Student: The target is the cyanophage baseplate Pam3 plug gp18 domain-containing protein from Acetobacteraceae: MIQIPLIPTPSQTMNVVLNQQSYRLDLYQRSTGLYLNLWRNSAMIVSGALCQNKNPIIHASYLGIGGDLLFIDTLGNDDPRYDGLGSRFILVFIAAGEKQ

The starting nanobody, numbered sequentially along its chain, is: QVKLEESGGGLVQAGGSLRLSCAASGRTLSNLAMGWFRQTPGKERELVAAINTSTGLTHYADSVKGRFTISRDNAKSTVYLQMNSLKPEDTAVYYCAANDLYTLKLYWGPGTQVTVSS

In silico complex, binder last:
Amino acid sequence: MIQIPLIPTPSQTMNVVLNQQSYRLDLYQRSTGLYLNLWRNSAMIVSGALCQNKNPIIHASYLGIGGDLLFIDTLGNDDPRYDGLGSRFILVFIAAGEKQ
Amino acid sequence: QVKLEESGGGLVQAGGSLRLSCAASGRTLSNLAMGWFRQTPGKERELVAAINTSTGLTHYADSVKGRFTISRDNAKSTVYLQMNSLKPEDTAVYYCAANDLYTLKLYWGPGTQVTVSS
């Protein structure tokens, strides 16, 4: 399990290394929730996925990643919002072989 | 395993201040999400404040922003909640909670009563 460092801002973009491959991750807050894009090179693998507590983001959208991204409310059962990123709400990558 | 013990609760007049402490034992204050919840009888626990003990990033419920401050002292394995400008609505049992970010296990303290009189 790898924790992806986040900061509590309404919008952020970062490069992340998942299963030894590089991806670009966008997070942006809307009135309806927190949304995520994921890019592999120039291809958008995930487009505007609503981030929900303990709900896999990639699911079957891109099997080449070899795992999934998951938001965790570490102190409750709410969906993530930008103002709790990096403290209450964490983003983790769980490789397919380490799932519990 | 993390064991949590709260202290600093009590009776205070509206407009007053209290500082709650949550001492953690069984490990150091690294790689934890820690926070304070409160509960009144017949209602669900609600999050008050949270801190990432490694980064120091914090989060607050809207009802306490500007009045409450969460902080850490890693050397003492303790997290604090400074509560200022207290209101009768702040009356509750306050619980410390910690999530071990390596195992994702959640631990609770036994709680401490805070009573704010008008």

Tutor: All structures and binding effects here are predictions from computer models, not measurements.

Student: The first trial is Leu101 to Ser, in the nanobody's CDR3 loop, where the leucine packs against the target's Thr74. What does it do to predicted binding?

Tutor: It weakens it greatly, and the model finds no reliable binding arrangement. Serine is small and polar, so it probably cannot supply leucine's nonpolar surface.

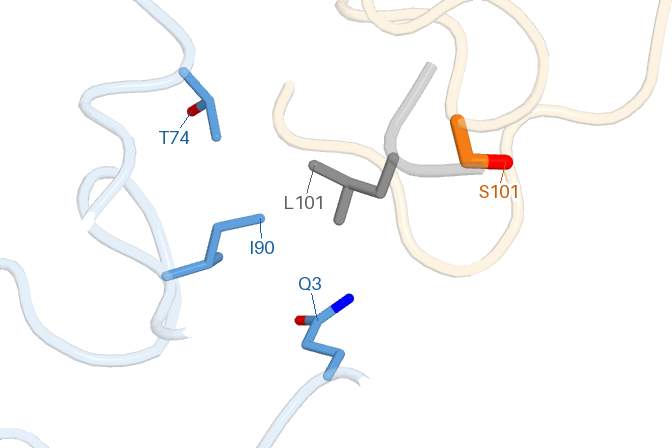
Leu101 to Ser, overlaid on the parent's pose near the target's Gln3, Thr74 and Ile90, with the old side chain gray, the new one orange and target residues blue. These views use one predicted model apiece and draw its polar contacts as dashes; some don't hold up in repeat predictions, and the text doesn't count them.

Student: Would Leu101 to Gln, putting a longer side chain by that same Thr74, improve on the parent sequence?

Tutor: No, it is a major predicted setback, again without a dependable pose. Glutamine has reach but a polar tip, which suggests that length alone cannot stand in for leucine.

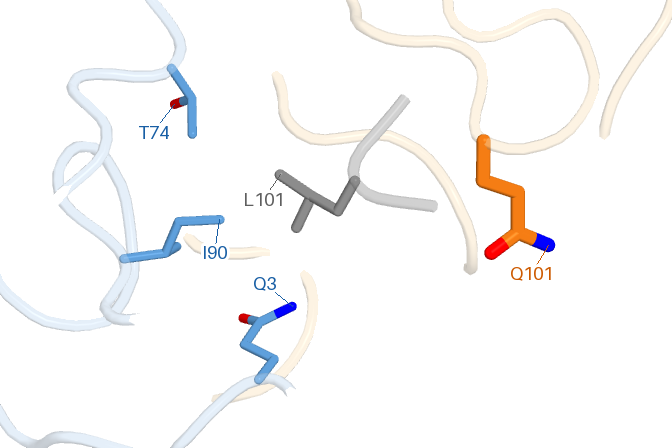
Leu101 to Gln, overlaid on the parent's pose near the target's Gln3, Thr74 and Ile90.

Student: In CDR1, Ala33 also rests on the target's Thr74. Tell me if Ala33 to Gly compromises binding.

Tutor: Yes, predicted binding suffers badly, and the docking becomes uncertain. Glycine removes the methyl group and frees the backbone, and either could unsettle this contact.

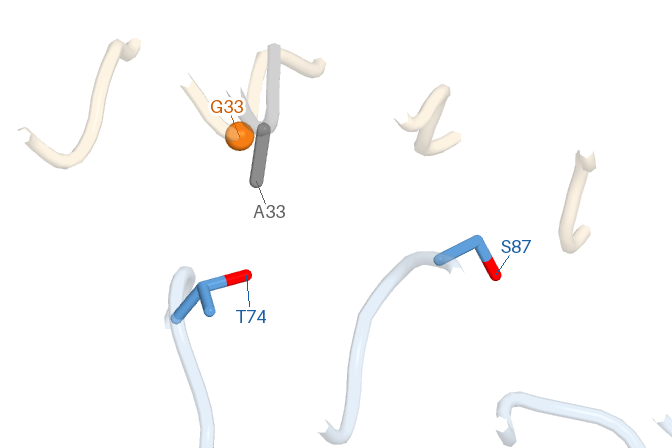
Ala33 to Gly, with the target's Thr74 and Ser87.

Student: Its neighbor Met34 only grazes the target's Leu75. Is Met34 to Tyr deleterious?

Tutor: Yes, strongly so in the prediction. Tyrosine still just grazes Leu75, while the nanobody's Leu104 loses the target's Met1. The nanobody's Asp62 also moves away from the target's like-charged Asp83, a relief that evidently falls short. Position 34 usually faces into a nanobody's core, so a bulky ring may displace the loops.

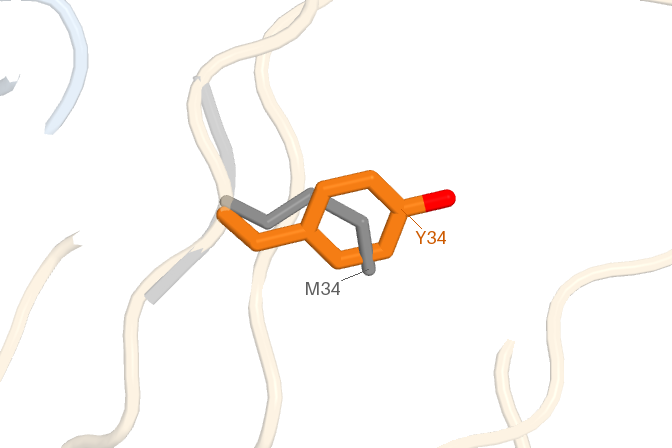
Met34 to Tyr, with no target residue close enough to be drawn.

Student: Back at the leucine on the target's Thr74, what does Leu101 to Asn do?

Tutor: It sharply weakens predicted binding, leaving no trustworthy pose. Asparagine is close to leucine in size but polar, so nonpolar character seems to matter here.

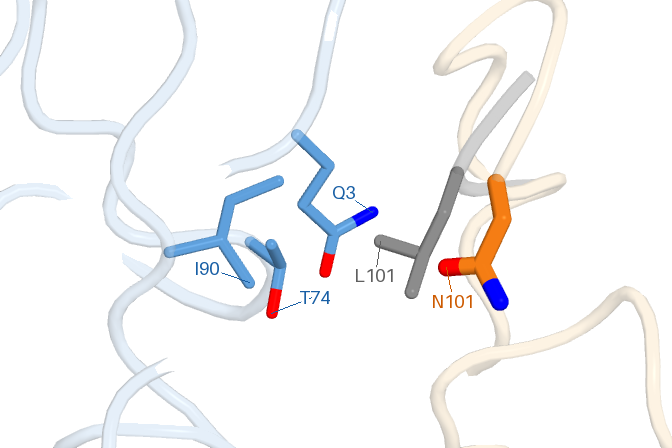
Leu101 to Asn, overlaid on the parent's pose near the target's Gln3, Thr74 and Ile90.

Student: Leu104, in CDR3, lies against the target's Met1. Would Leu104 to Arg give us a better binder?

Tutor: No, the model predicts a large step backward and cannot place the nanobody with confidence. A long, charged side chain is probably a poor partner for greasy methionine.

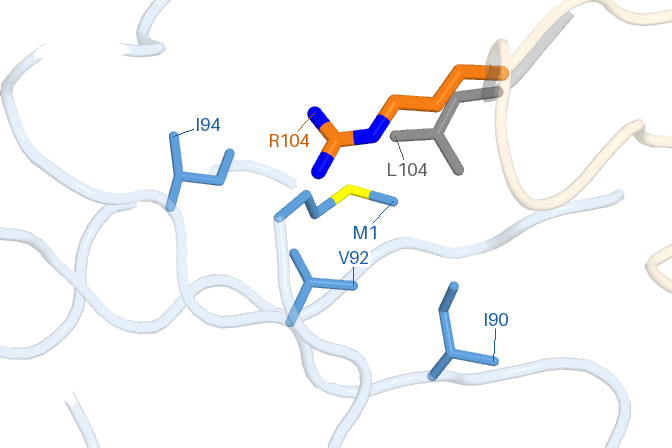
Leu104 to Arg, overlaid on the parent's pose near the target's Met1, Ile90, Val92 and Ile94.

Student: Gly35, in CDR1, makes only marginal contact with the target's Leu75. Tell me if Gly35 to Tyr harms binding.

Tutor: Yes, it is predicted to do severe harm, and no convincing complex emerges. Glycine's lack of a side chain may leave room for Leu75 that a ring would take away.

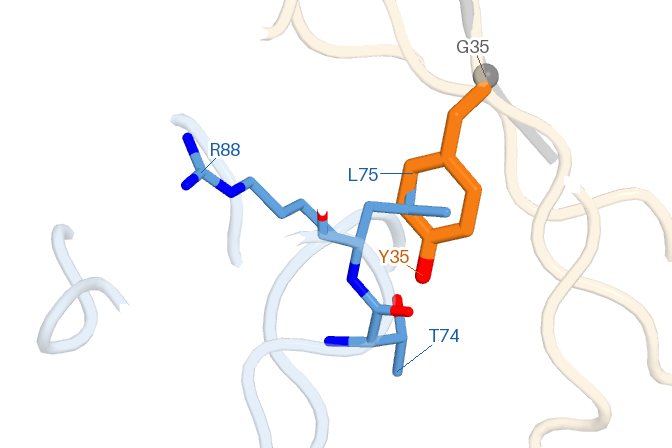
Gly35 to Tyr, overlaid on the parent's pose near the target's Thr74, Leu75 and Arg88.

Student: In CDR2, Leu57 packs against the target's Pro8 and Gly86. Is Leu57 to Gly detrimental?

Tutor: Yes, heavily, according to the model, which no longer settles on a pose. Leucine can cover a proline ring and the exposed backbone of a glycine, and losing that cover is the likely cost.

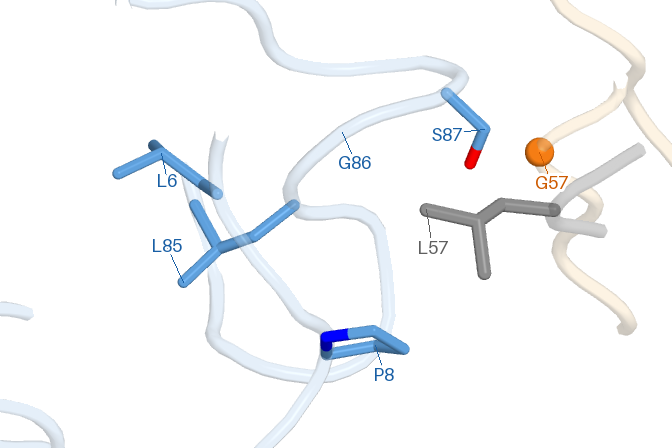
Leu57 to Gly, with the target's Leu6, Pro8, Leu85, Gly86 and Ser87.

Student: This trial combines Leu57 to Tyr, at the target's Pro8 and Gly86, with Leu101 to Thr, at its Thr74. What does the pair do?

Tutor: It greatly reduces predicted binding, with no reliable arrangement. Threonine would fit the pattern of polar residues faring poorly at 101, but the effect of Tyr57 cannot be separated out.

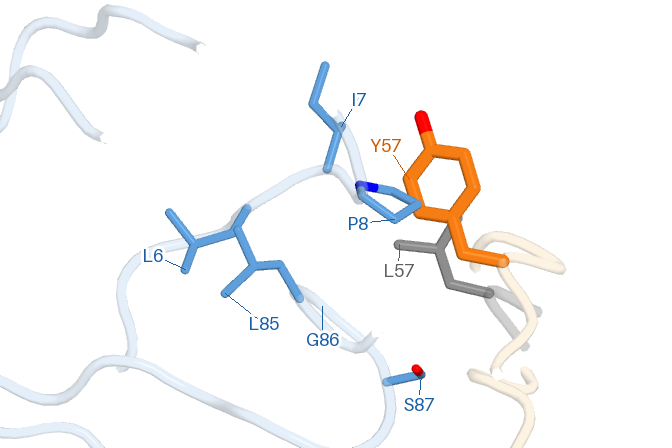
Leu57 to Tyr, with target residues including Leu6, Pro8, Gly86 and Ser87.

Student: Asn99, in CDR3, packs against the target's Thr74 and hydrogen-bonds to its backbone. Would Asn99 to Asp improve on the parent sequence?

Tutor: No, it is a serious computed setback, and the pose becomes uncertain. Aspartate keeps the shape but adds a charge and cannot donate a hydrogen bond, which may be what that backbone needs.

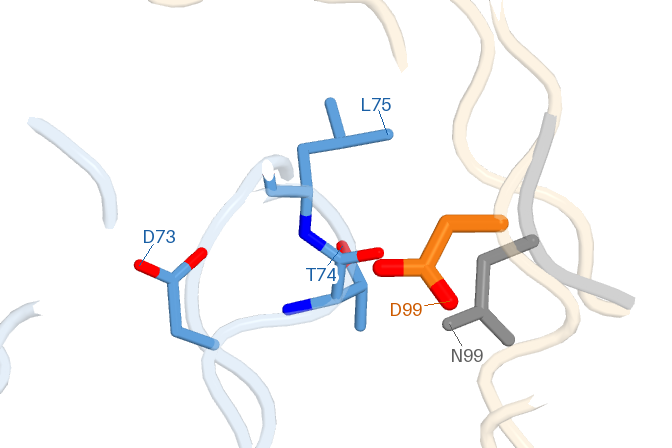
Asn99 to Asp, overlaid on the parent's pose near the target's Asp73, Thr74 and Leu75.

Student: Returning to the alanine on the target's Thr74, tell me if Ala33 to Ile compromises binding.

Tutor: It doesn't; predicted binding strengthens, and this variant becomes the parent sequence. Isoleucine keeps Thr74 and also reaches the target's Leu75 and Ser87, although the nanobody's Leu101 no longer packs against Thr74. The larger nonpolar side chain probably fills space that alanine leaves empty.

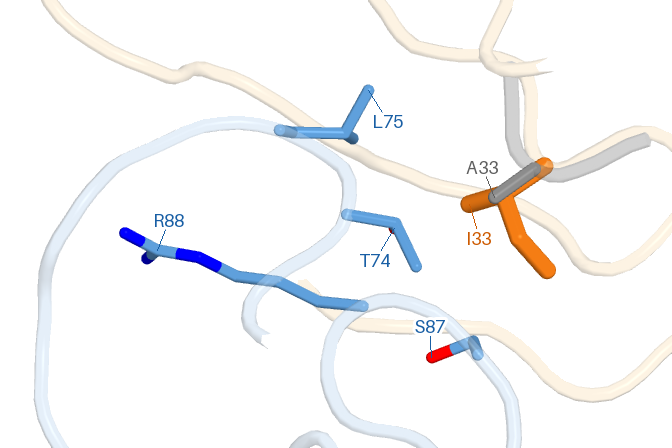
Ala33 to Ile, with the target's Thr74, Leu75, Ser87 and Arg88.

Student: Leu106, in CDR3, brushes the target's Thr74 and Leu75. Is Leu106 to Ile deleterious?

Tutor: No, it is about neutral in the prediction, so the parent sequence stays. Isoleucine does pack against Leu75, but exchanging such similar side chains at this peripheral spot seems to matter little.

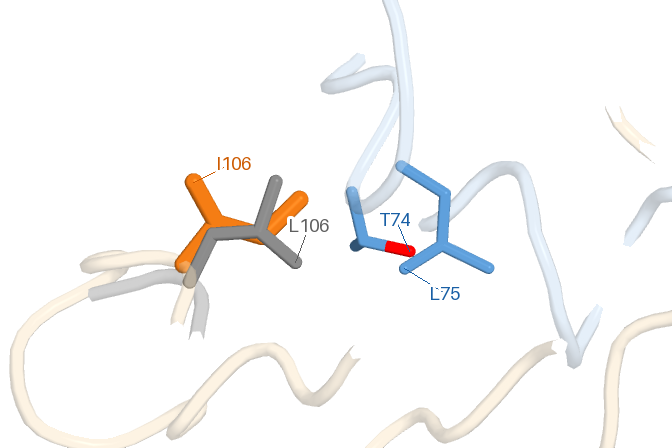
Leu106 to Ile, with the target's Thr74 and Leu75.

Student: In CDR2, Asn52 hydrogen-bonds to the backbone of the target's Gly86 and touches Ser87. His59 bonds to the backbone of the target's Asp83 and packs against Asp83, Gly84 and Arg88. What do Asn52 to Thr and His59 to Asn do together?

Tutor: They weaken predicted binding drastically, leaving no credible pose. Both new side chains are polar but shorter, so they may miss those backbone partners. Neither replacement can be blamed individually.

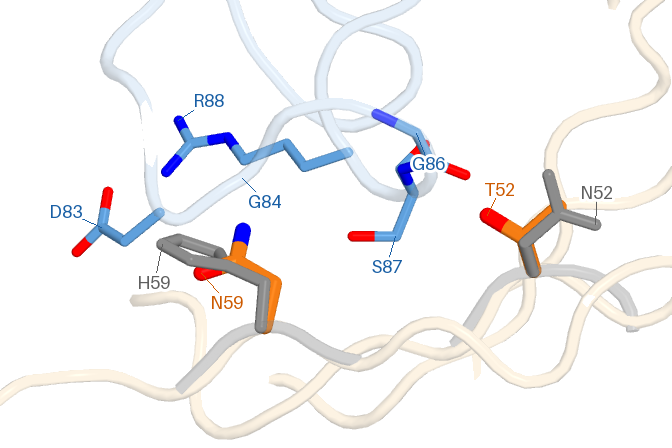
Asn52 to Thr and His59 to Asn, overlaid on the parent's pose near the target's Asp83, Gly84, Gly86, Ser87 and Arg88.

Student: Would Asn52 to Asp alone, at that contact with the target's Gly86 and Ser87, be an improvement?

Tutor: No, the predicted loss is large, and the placement is unreliable. As at position 99, the neutral amide probably serves as a hydrogen-bond donor, which aspartate cannot do.

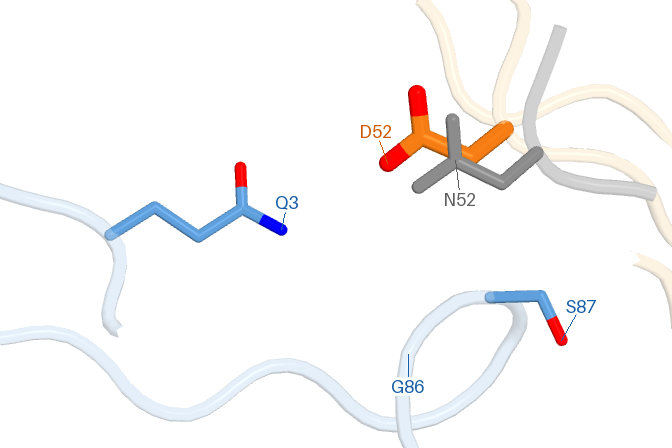
Asn52 to Asp, with the target's Gln3, Gly86 and Ser87.

Student: Met34 has only that glancing contact with the target's Leu75. Tell me if Met34 to Val impairs binding.

Tutor: It doesn't; it improves predicted binding, and Val34 joins Ile33 in the parent sequence. Valine also only skims Leu75, so the contacts do not explain the gain. A compact residue may support the loop better than methionine or the bulkier tyrosine.

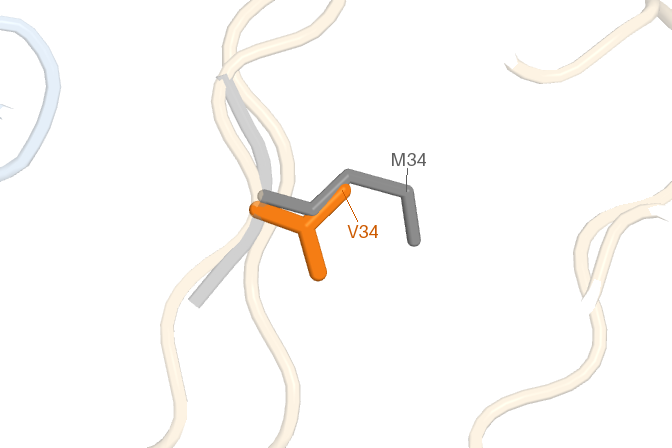
Met34 to Val, with no target residue close enough to be drawn.

Student: Gly35 sits lightly against the target's Leu75, and Thr58, in CDR2, against its Asp83 and Ser87. Is Gly35 to Asp with Thr58 to Trp harmful?

Tutor: Yes, very harmful in the model, with no dependable complex. A charge beside Leu75 or a large ring in CDR2 could be responsible, and this trial cannot distinguish them.

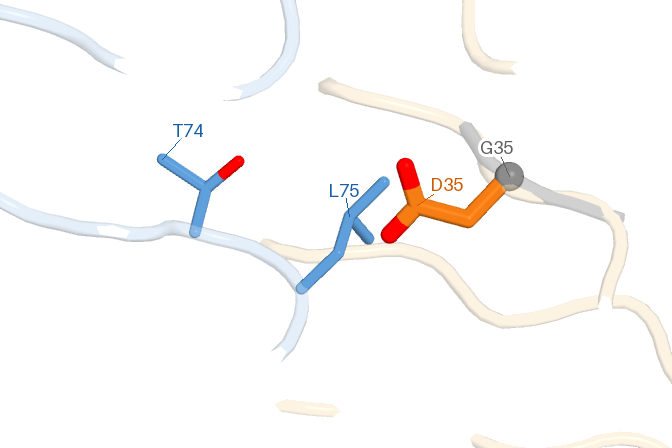
Gly35 to Asp, overlaid on the parent's pose near the target's Thr74 and Leu75.

Student: Thr53 and Ser54, in CDR2, have no persistent contact with the target. What do Thr53 to Gly and Ser54 to Gly do together?

Tutor: They strengthen predicted binding, and both enter the parent sequence. Neither glycine makes steady contact, so any explanation is indirect: they may let the loop turn more comfortably between Asn52 and Leu57. The credit belongs to the pair.

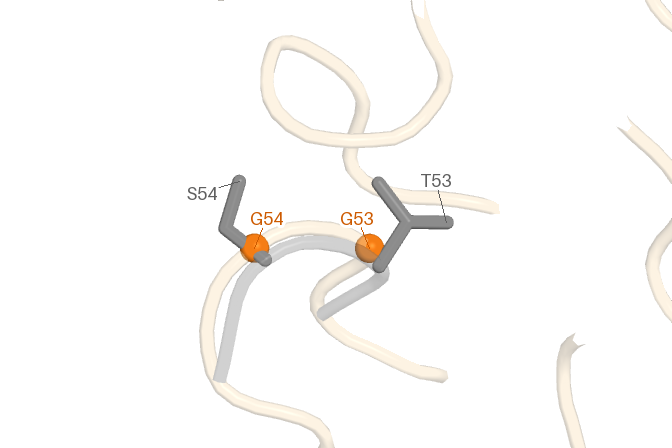
Thr53 to Gly and Ser54 to Gly, with no target residue close enough to be drawn.

Student: Ile33 packs against the target's Thr74, Leu75 and Ser87. Would Ile33 to Ala improve on the present parent sequence?

Tutor: No, it is a predicted setback, so isoleucine stays. Alanine keeps only Thr74, and although the nanobody's Leu101 regains its packing there, that does not compensate. This supports the idea that filling the space at 33 matters.

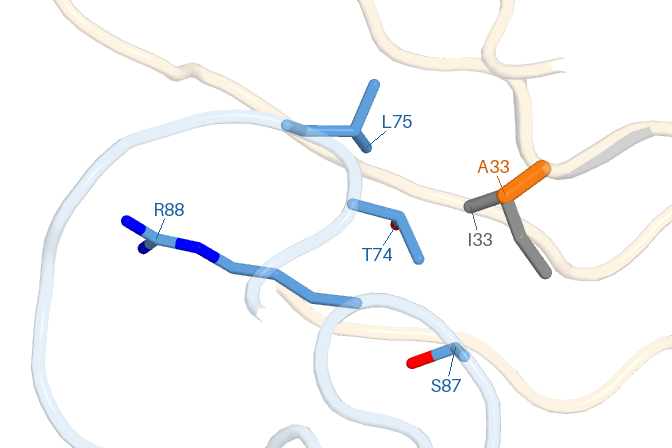
Ile33 to Ala, with the target's Thr74, Leu75, Ser87 and Arg88.

Student: Leu101 now only skims the target's Met1, Gln3, Thr74 and Ile90. Tell me if Leu101 to Tyr compromises binding.

Tutor: Yes, predicted binding falls steeply. Tyrosine packs against Gln3 and Ile90 and forms a backbone hydrogen bond with Gln3, so the new contacts do not account for the drop. Leucine's particular size and nonpolar shape may help CDR3 sit properly.

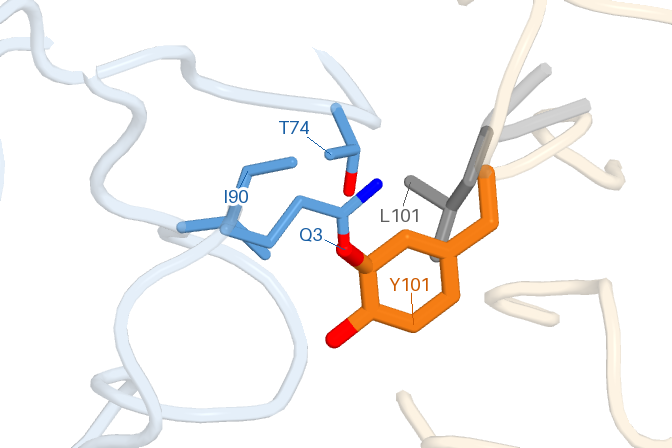
Leu101 to Tyr, with the target's Gln3, Thr74 and Ile90.

Student: Which design is best overall?

Tutor: It carries Ala33 to Ile, Met34 to Val, Thr53 to Gly and Ser54 to Gly. It is predicted to bind far better than the start, with a confidently modelled interface: QVKLEESGGGLVQAGGSLRLSCAASGRTLSNLIVGWFRQTPGKERELVAAINGGTGLTHYADSVKGRFTISRDNAKSTVYLQMNSLKPEDTAVYYCAANDLYTLKLYWGPGTQVTVSS

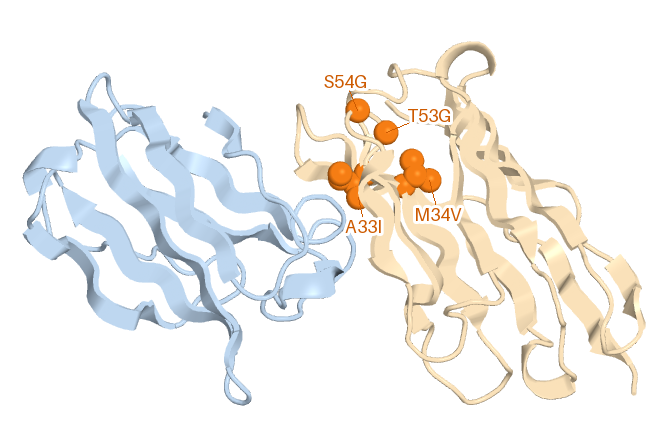
The whole final complex, with the target pale blue, the nanobody pale orange and the side chains that differ from the start as orange spheres.

Student: So what does this target want from a binder?

Tutor: The predictions favor nonpolar packing around the target's Thr74 and Leu75. The nanobody's Ile33 covers both and reaches Ser87, while framework Phe37 also meets Leu75. Elsewhere, the nanobody's Leu47, Leu57 and Leu104 rest respectively on the target's Arg88, its Pro8 and Gly86, and its Met1.

They also favor side chains that hydrogen-bond to the target's backbone: the nanobody's Asn99 to Thr74, Asn52 to Gly86, and His59 to Asp83, with that histidine packing against Gly84 and Arg88 too. Around these contacts, the nanobody does best with compact valine at 34, glycine kept at 35, the glycine pair at 53 and 54, and leucine at 101, even though that leucine touches the target only lightly.

The predictions argue against aspartate at 52 or 99, arginine at 104, glycine at 33 or 57, tyrosine at 34 or 35, and small polar residues, glutamine or tyrosine at 101.